# Side-chain changes in an antibody Fv against a DUF4926 protein

The target is a bacterial DUF4926 domain-containing protein: MELPCDVLLHNSLIGLKGTAGTLVRINEAGYYEVDLTFGDKTHRVMLPIADTVVIEREPQPAGIEADFEIER

The starting Fv: VH: EVQLLESGGGLVQPGGSLRLSCAASGFTFSSYAMSWVRQAPGKGLEWVSSINADGSEIYYADSVKGRFTISRDNSKNTLYLQMNSLRAEDTAVYYCARPSGSGNDAMYELEVWGQGTTVTVSS VL: QAVLTQPASLSASPGASASLTCTLRSGFIVLLWIIYWYQQKPGSPPQYLLRYQTDKYKQQGSGVPSRFSGSKDASANAGILLISGLQSEDEADYYCMISEFGEEVFGGGTKLTVL

Predicted complex (target, then binder):
Amino acid sequence: MELPCDVLLHNSLIGLKGTAGTLVRINEAGYYEVDLTFGDKTHRVMLPIADTVVIEREPQPAGIEADFEIER
Amino acid sequence: EVQLLESGGGLVQPGGSLRLSCAASGFTFSSYAMSWVRQAPGKGLEWVSSINADGSEIYYADSVKGRFTISRDNSKNTLYLQMNSLRAEDTAVYYCARPSGSGNDAMYELEVWGQGTTVTVSS
Amino acid sequence: QAVLTQPASLSASPGASASLTCTLRSGFIVLLWIIYWYQQKPGSPPQYLLRYQTDKYKQQGSGVPSRFSGSKDASANAGILLISGLQSEDEADYYCMISEFGEEVFGGGTKLTVL
Repeated sequence: MELPCDVLLHNSLIGLKGTAGTLVRINEAGYYEVDLTFGDKTHRVMLPIADTVVIEREPQPAGIEADFEIER
Repeated sequence: EVQLLESGGGLVQPGGSLRLSCAASGFTFSSYAMSWVRQAPGKGLEWVSSINADGSEIYYADSVKGRFTISRDNSKNTLYLQMNSLRAEDTAVYYCARPSGSGNDAMYELEVWGQGTTVTVSS
Repeated sequence: QAVLTQPASLSASPGASASLTCTLRSGFIVLLWIIYWYQQKPGSPPQYLLRYQTDKYKQQGSGVPSRFSGSKDASANAGILLISGLQSEDEADYYCMISEFGEEVFGGGTKLTVL
């Protein structure tokens, strides 16, 4: 699995219902390490693997047309 | 037995410098992140600085950035805090503390604490 | 504005319960955070008590009596340390903490008096 990646998160115990975030790392103590934005700030939080559903979002094409230059 | 022992505290005038040491024993020091936490007389706990196991990631509280330098010598099992440009508000007991877990399974409760060393900044 | 706010003091009777609150600043959602709790007695370093994220994801510190427990009040955006069956030795300062991977933030602490 390539990290970081954009994800949707569900965890009913914490109140995440298809919440968008970035999965940064899988901690071997049993947590996902995830960047979530709430309000105007992004925080890195720990979400329990056992009760968190992670759905990898299809990555946005990263500047494919912008990478095409005439001379290259 | 896991132990942390701070030393190097003392009386120093404003603008002075002091270097604190924390001797670690009973665990594989090079595998753990370490933190400094201070407590002014009659006040609460204030996180000061943290350093990861190999010293590649270092964090400071805004109140000490540019004046304090955390470091470690893993060959000597010792954590350091170099304190420069000291101010009266730096007067406190300074604790070293170790989080639980190590490496990729680290958790962040400060599980092991030293007894503290006292720094007094006074003219 | 402080990230974590605790009342400065709280009093309760022996045998009763005390609820110590740790309120997060607007912009932090308490349900997302692991709340760490520490006890400190005069002249001693702090001692780790427990951490709480949910009832399924919590941990009691080594040797910490089960009458200490964590919870949350989501409507108040607060973590809670509950101490039941209060004993005289529970008279201490109590600190909450959150962590963002090497950056720790403590609350101001609550002095619990057992009368």

The site spans several strands and adjoining loops. It has a largely hydrophobic surface (I14, L16, Y31, L36, F38, V45, M46, P48) and polar residues including H43, R44 and D51.

All structures and outcomes are computed rather than measured, with each effect judged by comparing predicted interfaces. Binder residues carry VH or VL, and unprefixed residues belong to the target. Numbering is sequential along each chain.

## Trial 1: VH P99->D

VH P99, in CDR-H3, makes no stable contact with the target. In the modelled complex, the change is affinity-neutral. Aspartate does not reach the target either, which probably explains the indifference. The starting Fv remains the working design.

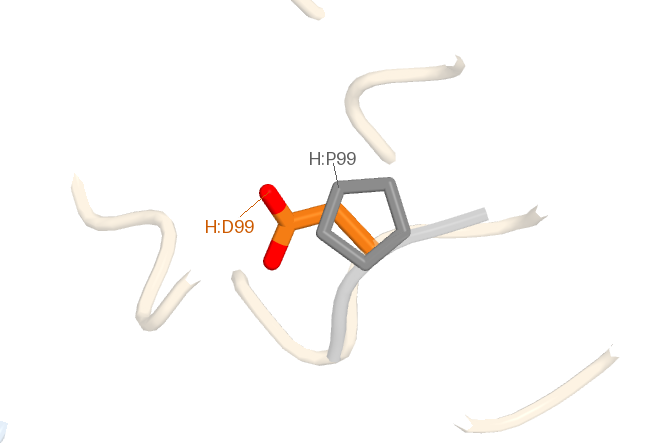
VH P99->D, old side chain gray and new orange; target residues, blue in close-ups, are too distant to appear here. The close-ups each come from a single predicted structure, whose polar contacts are dashed; some don't hold up in repeat predictions, and the text doesn't count them.

## Trial 2: VL G27->F

VL G27, in CDR-L1, only grazes F38 and H43. The predicted call is no difference. Phenylalanine rests against F38 and G39, its backbone hydrogen-bonds to H43, and VL L32 reaches I70. The added contacts bring no evident benefit, so glycine stays.

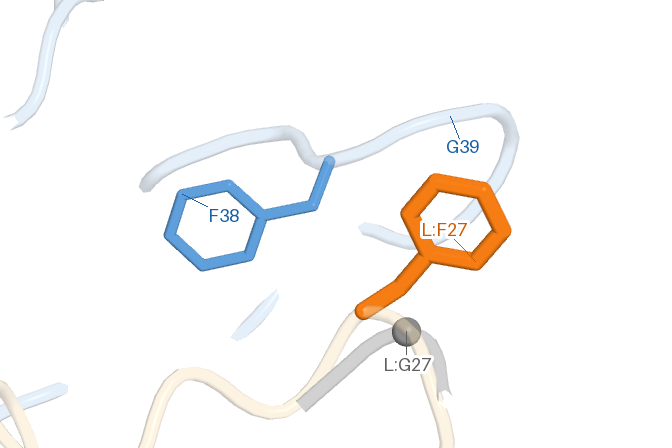
VL G27->F with target F38 and G39.

## Trial 3: VL F28->R, VL I34->N, VL F101->V

In CDR-L1, VL F28 touches H43 and VL I34 lies against Y31 and M46. In CDR-L3, VL F101 meets E33, R44 and M46. The direction of predicted binding is downward.

Arginine keeps the H43 contact, but asparagine only brushes Y31 and M46, and valine loses M46. Thinner hydrophobic cover around M46 is a plausible cause, though no single change can be blamed. None is kept.

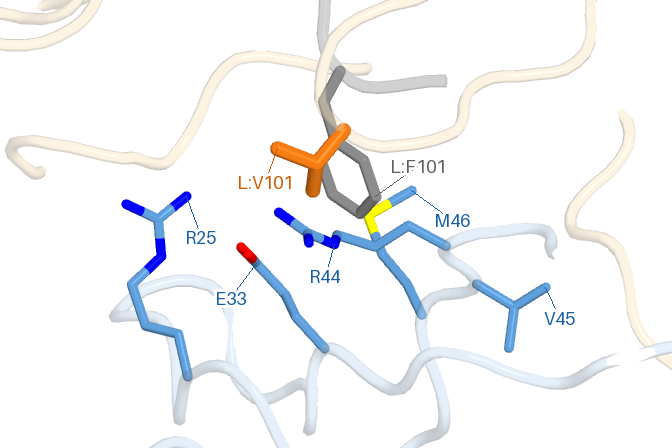
VL F101->V with target E33, R44 and M46.

## Trial 4: VL F101->H

VL F101, against E33, R44 and M46, now changes alone. The histidine form is predicted to grip the target more tightly.

Histidine retains only R44. Meanwhile VH E57 forms a salt bridge with R25, VH D105 shifts from E28 to R25, and VL E100 settles against R44. A smaller, polar ring may let the surrounding loops seat better on this charged patch. The change enters the working design.

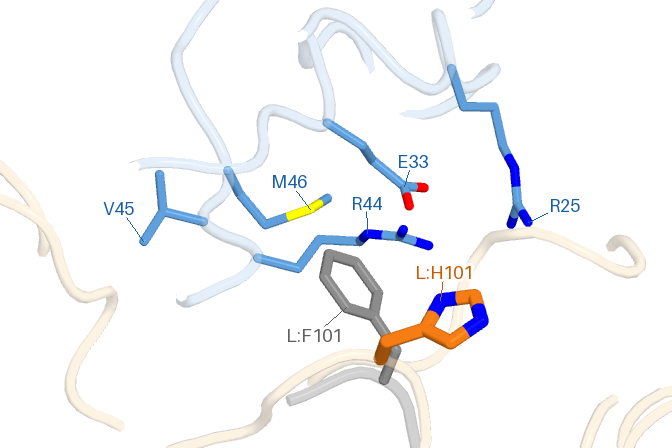
VL F101->H with target R25, E33, R44 and M46.

## Trial 5: VL E100->D

VL E100, in CDR-L3, lies against H43 and R44, hydrogen-bonding to H43 and the R44 backbone. With this change, modelled binding gets better.

Aspartate preserves those hydrogen bonds, and VL H101 gains contact with H43. Its own packing against R44 lapses, as does that of VH D105 against R25 and VL I29 against F38. The shorter acid may draw the loop closer to the target strand. It is carried forward.

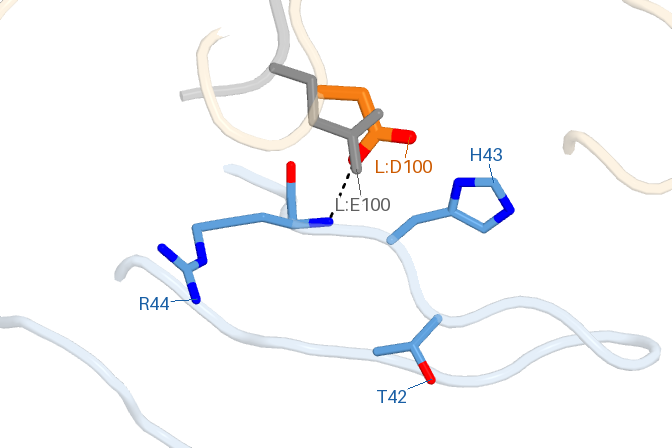
VL E100->D with target T42, H43 and R44.

## Trial 6: VL W33->F, VL K56->D, VL D100->S

VL W33 in CDR-L1 contacts H43 and V45, VL K56 in CDR-L2 forms a salt bridge with D51, and VL D100 bonds to H43 and the R44 backbone. The combination is predicted to be affinity-reducing.

Phenylalanine holds the tryptophan's contacts and adds F38, but serine loses H43. VL D56 leaves the target, and VL Y57 also lets go of D51. Replacing a complementary charge with a like one and dropping hydrogen bonds probably outweighs the new packing, although the effects are not separated. The set is discarded.

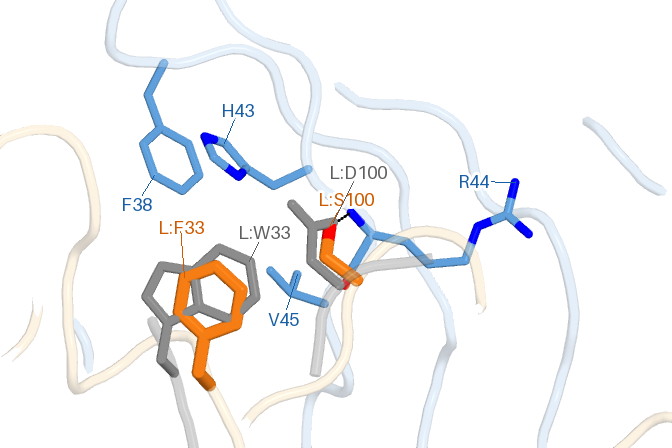
VL W33->F and VL D100->S with target F38, H43, R44 and V45.

## Trial 7: VH P99->I, VL H101->F, VL G102->D

VH P99 and VL G102 in CDR-L3 have no lasting target contacts. VL H101 now lies along T42, H43 and R44 and hydrogen-bonds to D35. The computed call is no difference.

Isoleucine stays clear of the target, while phenylalanine keeps the packing without the D35 bond. VL D102 forms a salt bridge with R25 but sits near the like charge of E33. Gains and costs may cancel, and the working design stands.

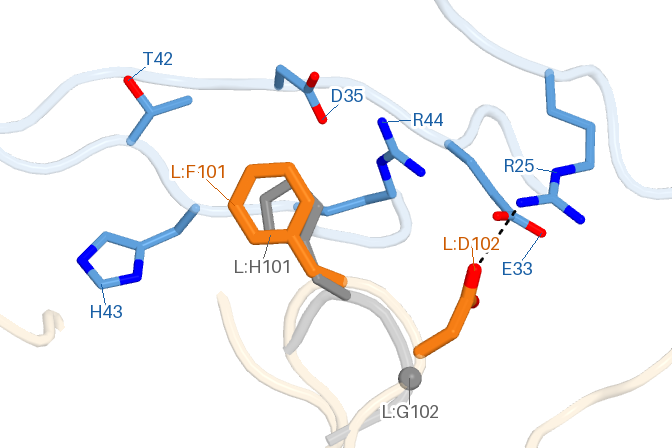
VL H101->F and VL G102->D with target R25, E33, D35 and R44.

## Trial 8: VH M107->L

VH M107, in CDR-H3, nestles against A29, Y31 and M46. Predicted binding moves in neither direction. Leucine touches the same residues, suggesting that a similarly sized aliphatic side chain serves equally well. Methionine is retained.

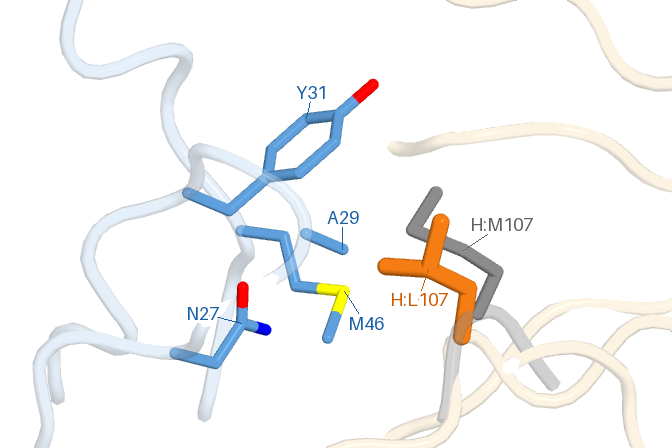
VH M107->L with target A29, Y31 and M46.

## Trial 9: VL L32->N

VL L32, in CDR-L1, sits among I14, L16, L36 and F38. The asparagine form is predicted to grip less tightly.

The amide only skims that cluster, and VH M107 loses M46. New contacts from VH D105 to R25 and VL T54 to L13 do not compensate. Asparagine is close to leucine in size, so the likely problem is polarity: these nonpolar side chains offer it no hydrogen-bond partner. Leucine stays.

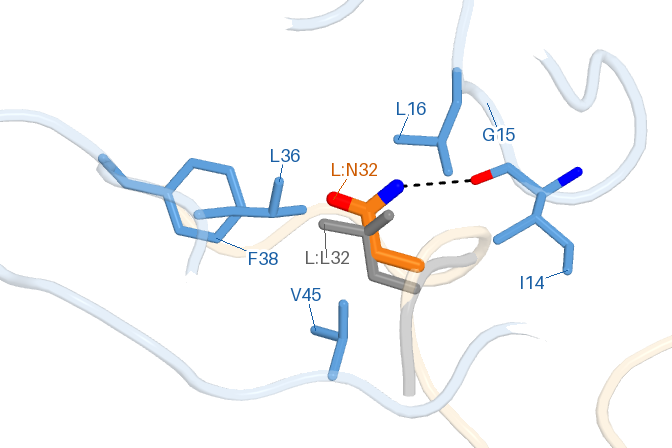
VL L32->N with target I14, L16, L36 and F38.

## Trial 10: VH M107->Y, VL T54->M, VL Y57->L

VH M107 contacts A29, Y31 and M46. In CDR-L2, VL T54 brushes L13 and I14, while VL Y57 rests on P48 and hydrogen-bonds to D51. Here, modelled binding gets far worse.

VH Y107 loses M46, VL M54 meets L13 and P48, and VL L57 trades D51 for Y31. The lost M46 and D51 contacts may matter, as may the extra bulk of the new tyrosine and methionine, but their shares are unknown. All are dropped.

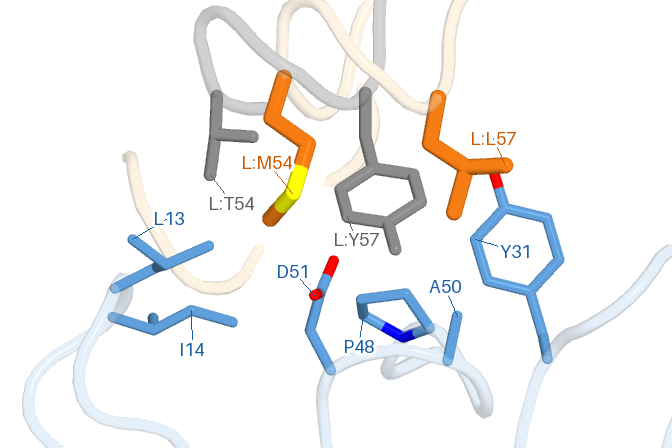
VL Y57->L and VL T54->M with target L13, Y31, P48 and D51.

## Trial 11: VH P99->D, VH S102->K, VH E111->D

None of these CDR-H3 residues is in sustained contact with the target. For the modelled complex, the combination is affinity-enhancing.

The new side chains also stay off the target, and the only gain is VL I29 returning to F38. The contacts do not readily explain the result; an effect on loop shape is possible. VH P99->D alone is neutral in trial 1, on an earlier background, so credit stays with the set. All three join the working design.

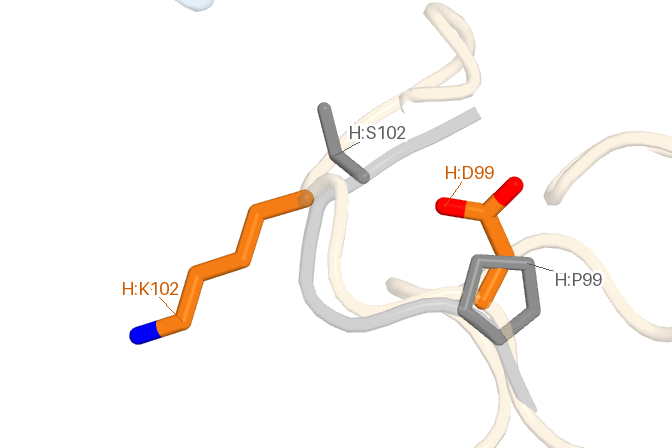
VH S102->K and VH P99->D, with the old binder overlaid on the new pose and no target residue near enough to draw.

## Trial 12: VH A106->E

VH A106, in CDR-H3, hydrogen-bonds to N27 through its backbone. The predicted call is no difference. Glutamate keeps that bond and adds a salt bridge to R25, which also bonds to the VH N104 backbone. R25 already pairs with VH E57, so another acid may add little. Alanine remains.

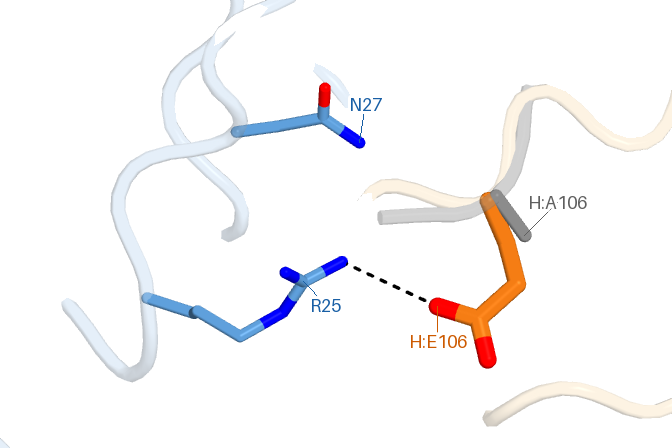
VH A106->E with target R25 and N27.

## Trial 13: VL S99->W, VL D100->E, VL H101->Y

In CDR-L3, VL S99 lightly touches R44, VL D100 bonds to H43 and the R44 backbone, and VL H101 lines T42 through R44. Predicted binding moves downward.

Tryptophan reaches R44 and M46, and tyrosine adds a bond to the T42 backbone. However, glutamate lacks the R44 backbone bond, and VH M107 loses M46. Larger side chains may crowd the loop. Trial 5 also favors aspartate over glutamate, but the reversal is not isolated here. The working design is unchanged.

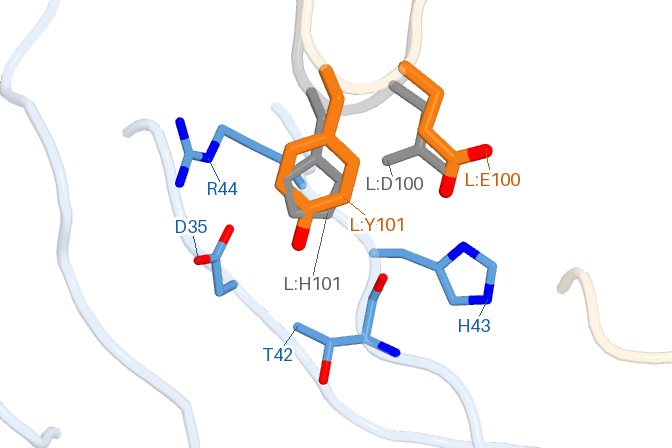
VL H101->Y and VL D100->E with target T42, H43 and R44.

## Trial 14: VH D105->S

VH D105, in CDR-H3, touches N27 and bonds to the E28 backbone, close to that residue's negative charge. The serine form is expected to grip about as tightly. It keeps only N27, so relief from repulsion may offset the lost hydrogen bond. Aspartate stays.

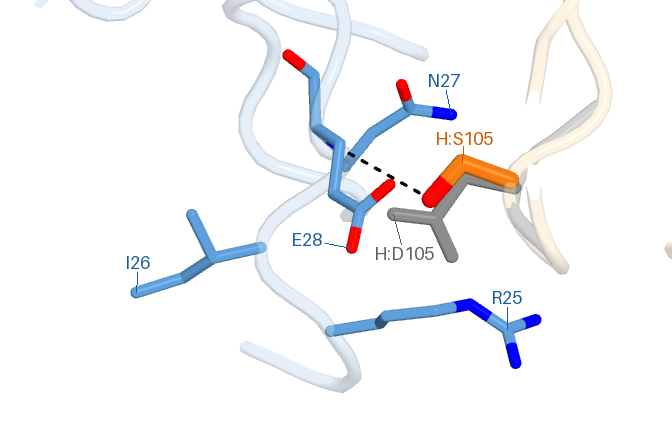
VH D105->S with target N27 and E28.

## Trial 15: VH E57->D, VL I34->R, VL Q53->Y

VH E57 in CDR-H2 pairs with R25, VL I34 covers Y31 and M46, and VL Q53 in CDR-L2 bonds to the M46 backbone. With these changes, computed binding gets far worse.

Each replacement keeps those contacts, and tyrosine adds I14 and P48. Yet VH M107 loses Y31 and M46, and VH D105 approaches the like charge of E33. A long, charged arginine could disrupt the hydrophobic patch that VH and VL share, though the other changes may contribute. None is carried forward.

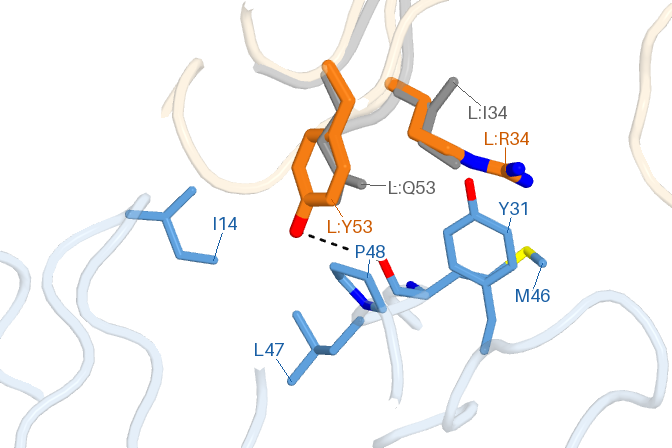
VL Q53->Y and VL I34->R with target I14, Y31, M46 and P48.

## Trial 16: VH D105->N

VH D105 again starts against N27, bonded to the backbone of the acidic E28. The variant is predicted to be affinity-neutral. Like serine, asparagine retains N27 while shedding both the hydrogen bond and the repulsion, plausibly another even trade. The change is not kept.

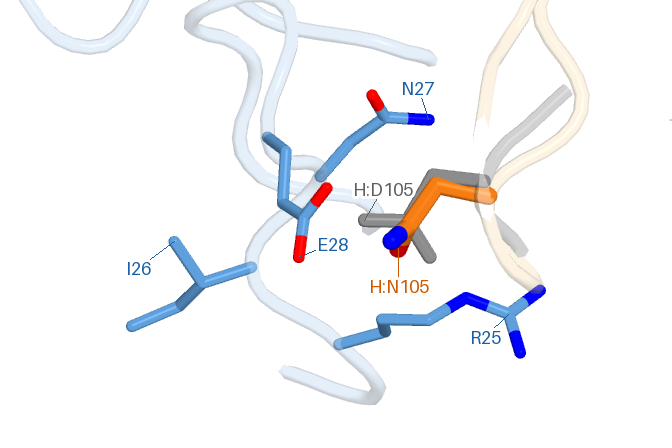
VH D105->N with target N27 and E28.

## Trial 17: VL Y57->E

VL Y57 lies against P48 and D51 and hydrogen-bonds to the latter. The computed call is no difference.

Glutamate keeps P48 and bonds to Y31 instead, with its charge near D51. VH D105 gains a salt bridge to R25, VL Q53 and VL T54 meet I14 and L13 respectively, and VL I34 loses M46. These adjustments may balance out. Tyrosine stays.

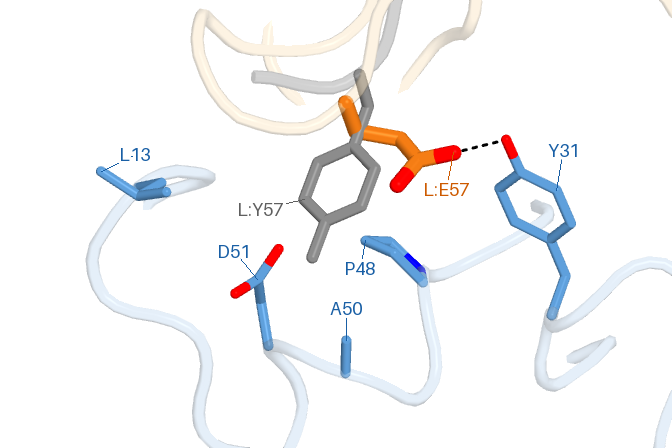
VL Y57->E with target Y31, P48 and D51.

## The best design

The overall best carries VH P99->D, VH S102->K, VH E111->D, VL E100->D and VL F101->H. It is predicted to bind far better than the start, and its interface is modelled with confidence.

Its sequence: VH: EVQLLESGGGLVQPGGSLRLSCAASGFTFSSYAMSWVRQAPGKGLEWVSSINADGSEIYYADSVKGRFTISRDNSKNTLYLQMNSLRAEDTAVYYCARDSGKGNDAMYELDVWGQGTTVTVSS VL: QAVLTQPASLSASPGASASLTCTLRSGFIVLLWIIYWYQQKPGSPPQYLLRYQTDKYKQQGSGVPSRFSGSKDASANAGILLISGLQSEDEADYYCMISDHGEEVFGGGTKLTVL

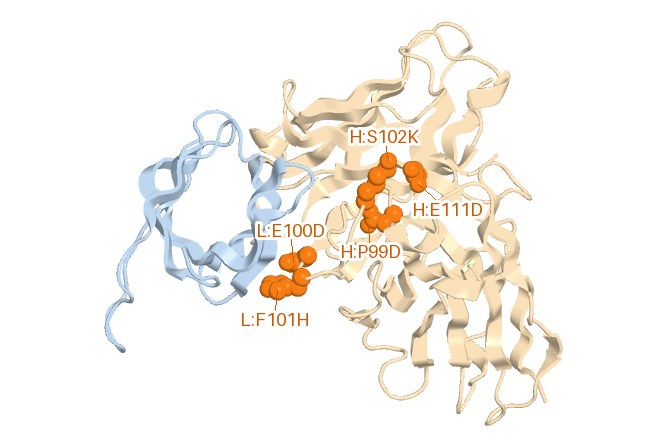
The final complex, target pale blue and binder pale orange, with side chains that differ from the start as orange spheres.

## What this target wants from a binder

The predictions favor nonpolar side chains on two patches. VL L32 fills the cluster of I14, L16, L36 and F38, with VL I29 and VL W33 nearby. VL I34 and VH M107 cover Y31 and M46, with VH Y108 also on M46, and leucine can replace VH M107.

Along T42 through R44, they favor compact polar residues: VL D100 and VL H101, each supported by a single change. Other polar contacts run from VH E57 to R25, VL Q53 to the M46 backbone and VL K56 to D51, though none is tested alone. VH D99, VH K102 and VH D111 help as a set without steady target contact.

VL G27, VL Y57, VH D105 and VH A106 tolerate the replacements tried, and extra contacts alone do not ensure a gain. The predictions argue against a polar replacement for VL L32. Less certainly, because the evidence comes from combined changes, they also disfavor polar or charged residues at VL I34, an acid at VL K56, a uniformly bulkier CDR-L3 and changes that pull VH M107 away from M46.